Biochemist: The target is ribose-5-phosphate isomerase A from Nitrososphaerota: MSKEEAIRNMGEKVAQNIKDGQLLGLGSGSAVASFVNALGKRIQDEKLEIHGIPTSMQVEIIAKSNGIILESSSLIPQIDIVVDGADQIDADFVMIKGGGGAHFREKIIIAAANESIIVADSSKYVEIITWPVPLEVSEFSRFFVEEKIKLMNGDPVLRTLNKGYPFFTQNGNLIIDAHFGEITNPKNLEQLLLNIPGIIANGIFSTKINKFFRANSDGTVDII

The starting binder is a nanobody, numbered sequentially along its chain: QVQLVESGGGLVQAGGSLRLSCAASGSNEKFHSMGWYRQAPGKQREVVATSFKGGMTKYADSVKGRFTISRDNDKNTVDLQMNNLKPEDTADYYCRAGSAEYGSYYYEYWGQGTQVTVSS

Predicted complex (target, then binder):
Amino acid sequence: MSKEEAIRNMGEKVAQNIKDGQLLGLGSGSAVASFVNALGKRIQDEKLEIHGIPTSMQVEIIAKSNGIILESSSLIPQIDIVVDGADQIDADFVMIKGGGGAHFREKIIIAAANESIIVADSSKYVEIITWPVPLEVSEFSRFFVEEKIKLMNGDPVLRTLNKGYPFFTQNGNLIIDAHFGEITNPKNLEQLLLNIPGIIANGIFSTKINKFFRANSDGTVDII
Amino acid sequence: QVQLVESGGGLVQAGGSLRLSCAASGSNEKFHSMGWYRQAPGKQREVVATSFKGGMTKYADSVKGRFTISRDNDKNTVDLQMNNLKPEDTADYYCRAGSAEYGSYYYEYWGQGTQVTVSS
Repeated sequence: MSKEEAIRNMGEKVAQNIKDGQLLGLGSGSAVASFVNALGKRIQDEKLEIHGIPTSMQVEIIAKSNGIILESSSLIPQIDIVVDGADQIDADFVMIKGGGGAHFREKIIIAAANESIIVADSSKYVEIITWPVPLEVSEFSRFFVEEKIKLMNGDPVLRTLNKGYPFFTQNGNLIIDAHFGEITNPKNLEQLLLNIPGIIANGIFSTKINKFFRANSDGTVDII
Repeated sequence: QVQLVESGGGLVQAGGSLRLSCAASGSNEKFHSMGWYRQAPGKQREVVATSFKGGMTKYADSVKGRFTISRDNDKNTVDLQMNNLKPEDTADYYCRAGSAEYGSYYYEYWGQGTQVTVSS
């Protein structure tokens, strides 16, 4: 069974958790896209009314094409369920997010939702986080934040697109990818980063998640 | 151009009732959602109640059981029946409507507000 097939099976299984009339928070990335496609089939077949708040243009386009009615950020306090992905998940279920640059909005919808679901394939599960920590920053704060990261023994790298253009988030901000190597105490690092003026959002997510769906390479799906 | 006009605000004693009404003009589109927000002095604007086009309603915890939202999709109106009012319900109340008028692009519209004062 292929990795893509396992992710599709996971998306279908998560889609069965959605009830008619719900307001969803929609994270970004390919695992969320698989869920949204599976939900789209349910919407069509069962005539469901599902509303959604997207975190990026990527998921906005996919959600709309699948019959999800889009809502603005003004309804965030009323989110029933958030479905989101992760770039890494450690043994304590602390996550790194922000590979797509949506972690500011993702952190808000996860905090607001009544129920949180993380979808990820087994390759995202690690013993120790090694992914660089994405930091959303303004152009005004960029060099100050870079200096602070260096003082913390990190290596700050401005995120760019393949042609060298700076990456800009949906909020019009820059991303600094902060390389710390192996991160053995990510909860502590999250708190240290929160104290630095000019970091709009960091990519460490230590908040408790209600459910994790893991797509295994053999096609099975764990609910943790 | 879409305009939302609120009415029904005023002064009421604690324990009393008011009914707010909001009429949308300038569009025949049936909005995806319509609702009420409020802003008390010195506080941030907060959602009070939302009515979705399929009939689902949601309420802030602070008003559940006391407030009832209703809408008339044919008239593009949304009402808020407010019962058992408390001094902490004192605020400017704003109507909101969400629309996909331009080919499923999201838009939202806000009214200018109506004042509700609840005296003890």

Where does it sit?

Structural biologist: The structures and binding effects all come from computed models, not measurements. CDR1, CDR3 and framework Tyr37 meet the target's Ile69 to Leu75 stretch, which includes Glu71, Ser72 and Ser74. CDR2 reaches the target's Gly21, His51, Gln78 and the acidic Glu49 and Asp80.

Biochemist: What does H32K do in CDR1?

Structural biologist: It gives a predicted gain and becomes the working design. His32 rests against target Ile69. Lysine keeps that contact, reaches Glu71 and hydrogen-bonds to the Leu70 backbone. A long, positive side chain probably suits this spot beside an acid.

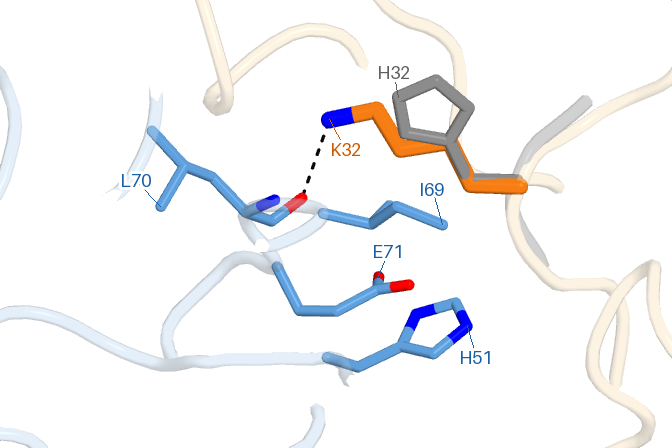
H32K near target His51, Ile69, Leu70 and Glu71, with the old side chain gray, the new one orange and target residues blue. These views use one predicted model apiece and draw its polar contacts as dashes; the text follows the consensus of the predictions, so the two can differ.

Biochemist: And E108T, in CDR3?

Structural biologist: It ranks far worse. Glu108 hydrogen-bonds to target Ser72 and Ser74. Threonine may be too short to do so, though the variant cannot be placed reliably.

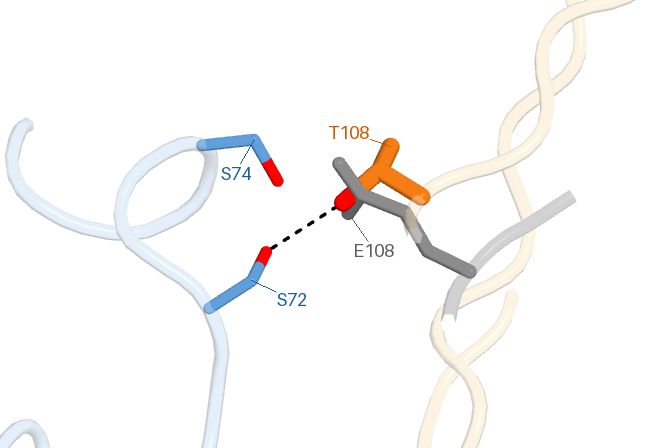
E108T beside target Ser72 and Ser74.

Biochemist: What about K32Y?

Structural biologist: A large predicted loss. No dependable arrangement emerges, but a rigid ring probably cannot copy lysine's reach to the target's Leu70 backbone and Glu71.

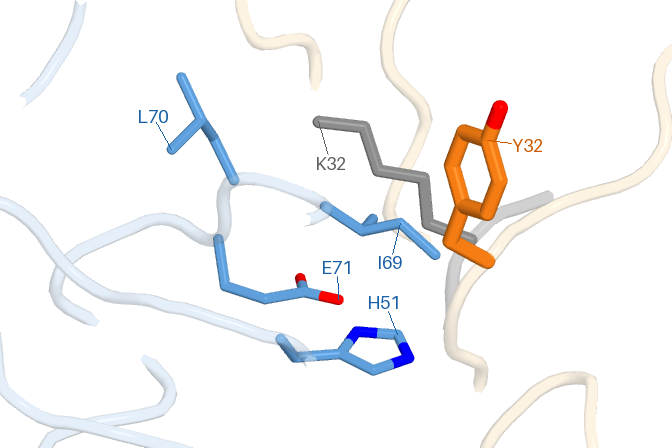
K32Y with target His51, Ile69, Leu70 and Glu71.

Biochemist: How does E108Y fare?

Structural biologist: It is much less likely to bind, by the model, and its placement is uncertain. Like threonine, tyrosine offers a hydroxyl in place of a carboxylate, which may serve the target's Ser72 and Ser74 poorly.

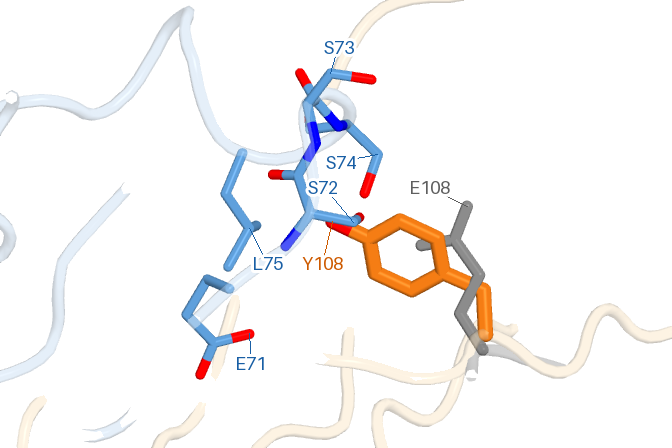
E108Y laid onto the earlier pose, beside target Glu71 through Leu75.

Biochemist: Suppose K32I comes with K58M in CDR2?

Structural biologist: The pair ranks far worse, with no trustworthy structure. These hydrophobic side chains cannot reproduce Lys32's hydrogen bond to target Leu70 or Lys58's salt bridge to target Asp80. Either loss could be responsible.

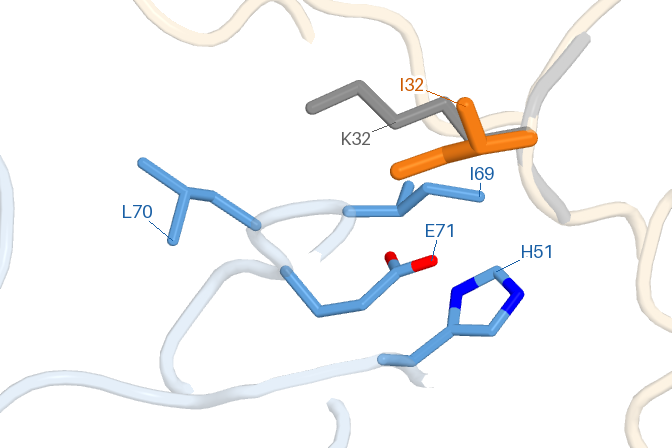
K32I laid onto the earlier pose, near target His51, Ile69, Leu70 and Glu71.

Biochemist: What happens with M56K, in CDR2?

Structural biologist: The modelled interaction gets stronger, so Lys56 joins Lys32 in the working design. Methionine lies against target Gly21. Lysine keeps that contact and adds a salt bridge to target Asp20, suggesting that this acidic edge welcomes positive charge.

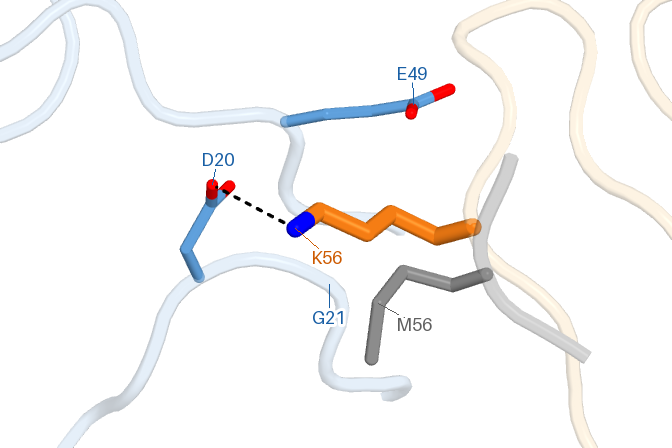
M56K with target Asp20, Gly21 and Glu49.

Biochemist: And Y59A in CDR2 together with G103N in CDR3?

Structural biologist: That variant ranks better, and both edits are carried forward. Position 59 only grazes target Gln78 before and after. Gly103 brushes target Glu60, while Asn103 has no consistent partner, so the contacts don't explain the gain.

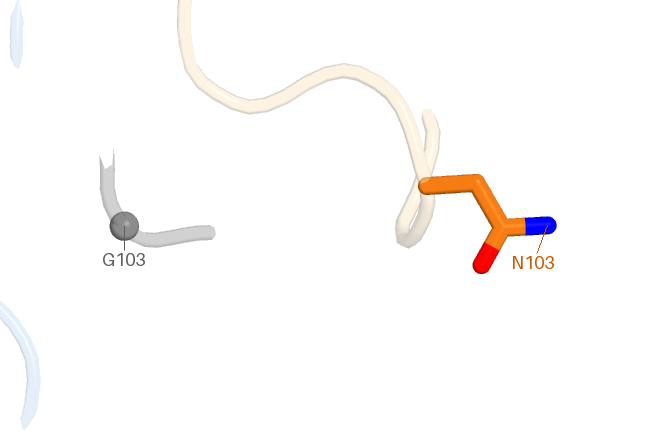
G103N with the old binder laid onto the new pose and no target residue close enough to draw.

Biochemist: How about N28I in CDR1 with K53R in CDR2?

Structural biologist: Together they are predicted to weaken binding greatly. Asn28 has no lasting contact, and Lys53 only skims target Glu49 and Ile69. The variant cannot be positioned with confidence, leaving the cause unclear.

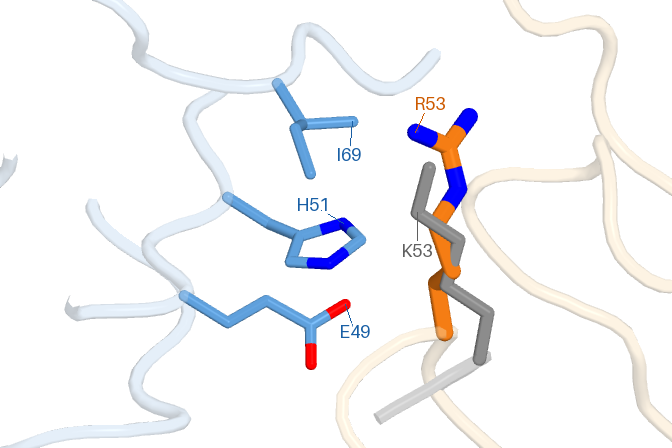
K53R laid onto the earlier pose, near target Glu49, His51 and Ile69.

Biochemist: What does the reversal N103G do alone?

Structural biologist: It brings a predicted loss, so Asn103 stays. Glycine comes just within reach of target Glu60 and Lys64, while binder Phe52 loses its contact with target Leu23. Lacking a steady partner, asparagine may help indirectly, perhaps by limiting the loop's flexibility.

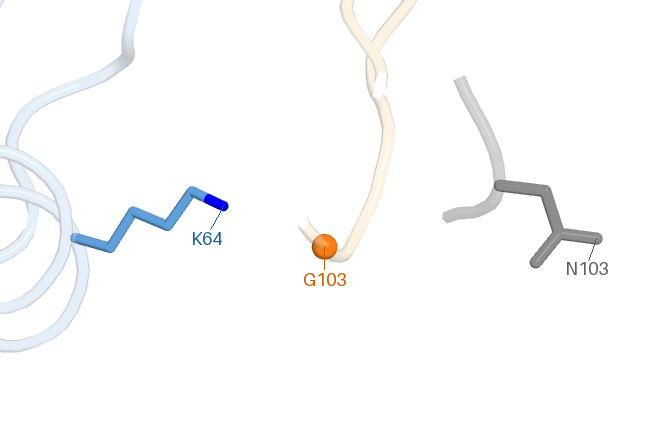
N103G near target Lys64, with the old binder laid onto the new pose.

Biochemist: And the other reversal, A59Y?

Structural biologist: It ranks about the same, and Ala59 stays. Either residue hardly meets target Gln78. Binder Asn103 gains a backbone hydrogen bond with target Lys64, and binder Tyr105 meets target Pro54, without net benefit. The two reversals point to G103N as the useful half of the earlier pair.

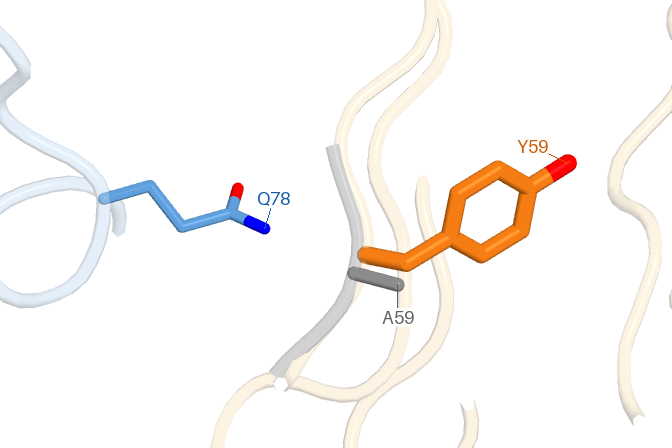
A59Y beside target Gln78.

Biochemist: What about G54K in CDR2 with E108N?

Structural biologist: The modelled interaction gets much weaker, and its geometry is unresolved. Gly54's backbone hydrogen-bonds to target Glu49, which a lysine might disturb. Asn108 is shorter than glutamate and uncharged, so it may miss the target serines. The effects cannot be separated.

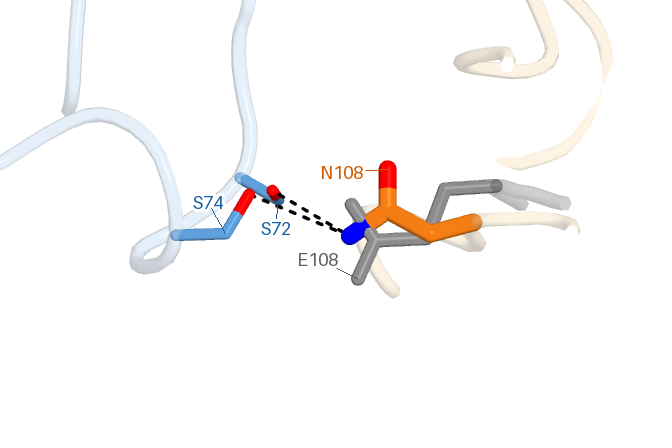
E108N beside target Ser72 and Ser74.

Biochemist: And K58S with E108S?

Structural biologist: A large predicted loss, again without a reliable structure. Serines are probably too short to replace Lys58's link to target Asp80 or Glu108's links to target Ser72 and Ser74, though neither edit is isolated here.

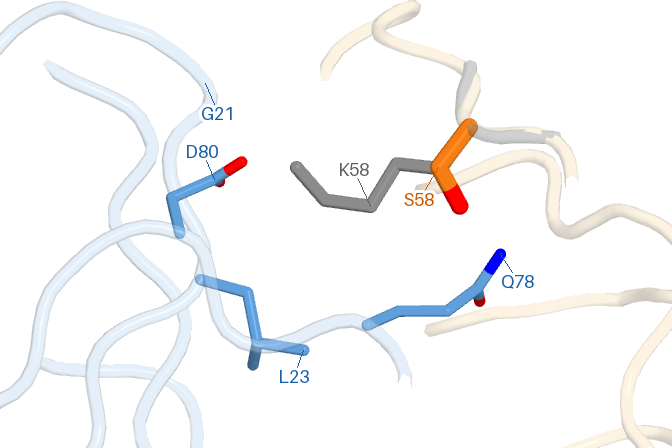
K58S laid onto the earlier pose, near target Gly21, Leu23, Gln78 and Asp80.

Biochemist: What does K58Y do by itself?

Structural biologist: It ranks far worse. Lys58 lies along target Gln78 and pairs with Asp80. Tyrosine's contacts are uncertain, but every replacement here removes the positive charge and accompanies a large loss, which suggests that the salt bridge matters.

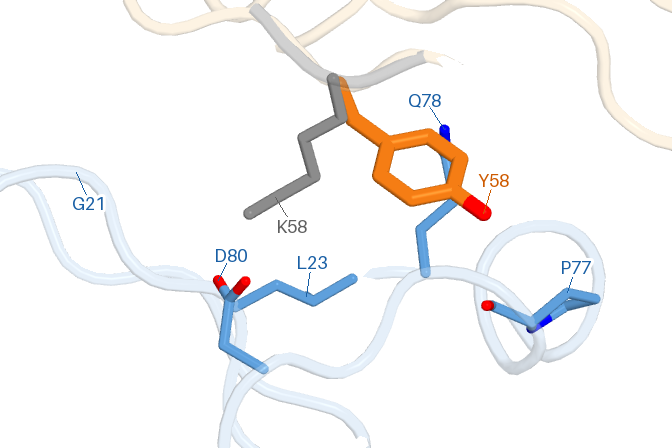
K58Y laid onto the earlier pose, near target Gly21, Leu23, Pro77, Gln78 and Asp80.

Biochemist: How do Y105W and Y106R fare together in CDR3?

Structural biologist: Predicted binding is essentially unchanged, so neither is kept. Tyr105 only brushes target Lys64, whereas tryptophan settles against Pro54, Glu71 and Ser72 and hydrogen-bonds to Glu60. Binder Tyr106, which in the working design hydrogen-bonds to that same Glu60, gives way to an arginine salt bridge. Binder Asn103 also gains hydrogen bonds to the target backbone, while Phe52 loses target Leu23. Added contacts need not improve a design.

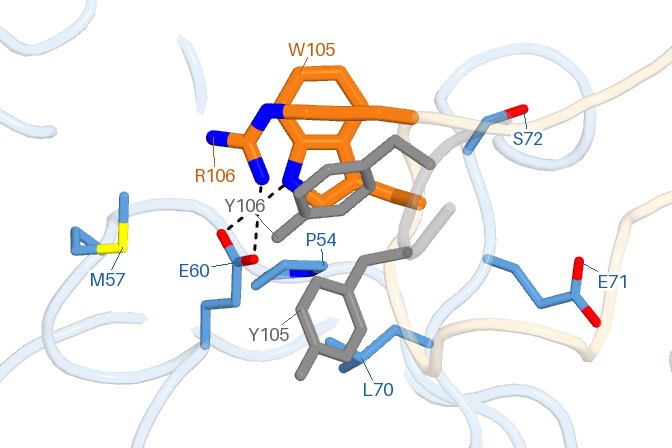
Y105W and Y106R near target Pro54, Glu60, Glu71 and Ser72, with the old binder laid onto the new pose.

Biochemist: What about G54S?

Structural biologist: It is predicted to weaken binding sharply. Serine still hydrogen-bonds to target Glu49, replacing glycine's backbone bond, and binder Lys56 regains a salt bridge to target Asp20 that has lapsed in the working design. But binder Val47, Phe52 and Arg96 lose contact with target Pro77, Leu23 and Leu75, respectively. A side chain here may reshape the loop and shift how the nanobody sits.

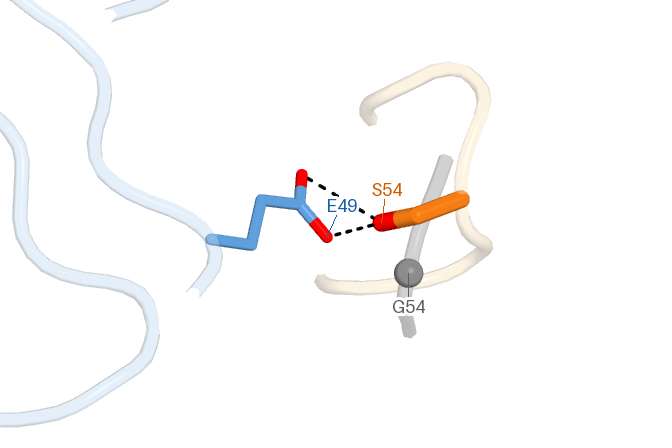
G54S beside target Glu49.

Biochemist: And A100G, in CDR3?

Structural biologist: The ranking holds about level, and Ala100 stays. Neither residue consistently touches the target. Binder Phe52 and Arg96 lose their contacts with target Leu23 and Leu75 here too, so those losses alone are unlikely to explain G54S.

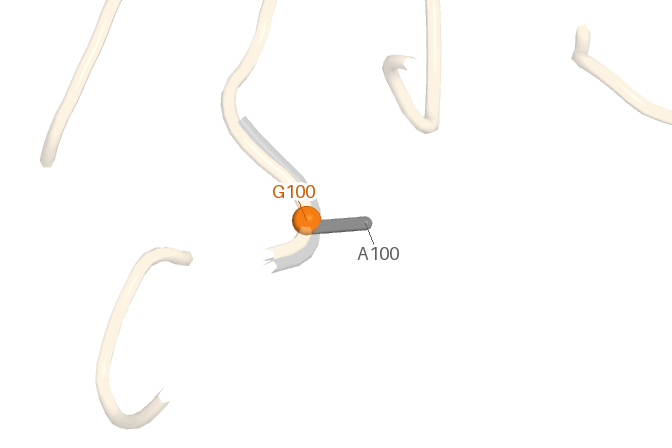
A100G, with no target residue close enough to draw.

Biochemist: What if G54S is paired with Y106P?

Structural biologist: That ranks worse than the working design and is not kept. Ser54 again bonds to target Glu49, proline gives up Tyr106's contact with target Glu60, and binder Phe52 loses target Leu23. The drop is smaller than with G54S alone, for reasons the contacts don't reveal.

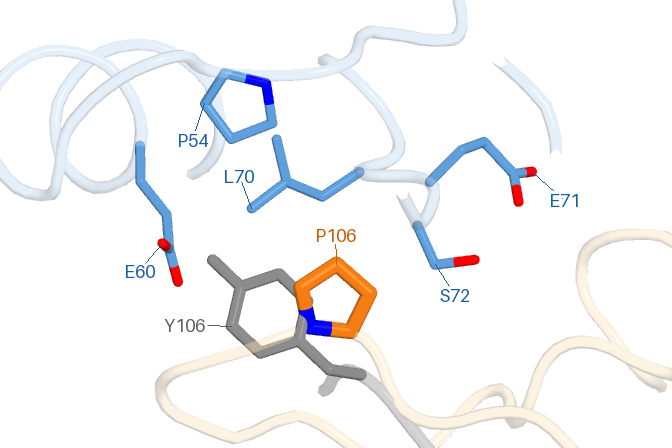
Y106P near target Pro54, Glu60, Leu70, Glu71 and Ser72.

Biochemist: Which design comes out best overall?

Structural biologist: The one carrying H32K, M56K, Y59A and G103N. It ranks far better than the start, with moderate confidence in its predicted interface: QVQLVESGGGLVQAGGSLRLSCAASGSNEKFKSMGWYRQAPGKQREVVATSFKGGKTKAADSVKGRFTISRDNDKNTVDLQMNNLKPEDTADYYCRAGSAEYNSYYYEYWGQGTQVTVSS

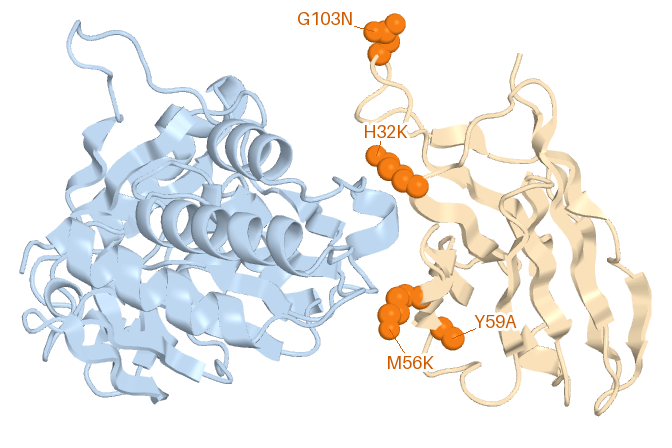
The whole final complex, with the target pale blue, the binder pale orange and side chains that differ from the start as orange spheres.

Biochemist: So what does this target want from a binder?

Structural biologist: The predictions favor long, positive side chains facing its acidic surface: Lys32 by target Leu70 and Glu71, Lys58 paired with Asp80, and Lys56 against Gly21, although its bridge to Asp20 is absent from the final model. They also favor glutamate at binder position 108 for the target serines, glycine at 54, and asparagine over glycine at 103.

Binder Ser33, Tyr37, Thr50 and Arg96 supply further polar contacts, and Val47 and Phe52 supply nonpolar ones, though no variant tests them. Positions 59 and 100 tolerate the swaps tried, as do 105 and 106 when changed together to tryptophan and arginine. By the model, the things to avoid are uncharged replacements at 32, 58 and 108, a side chain at 54, and the pairing of N28I with K53R.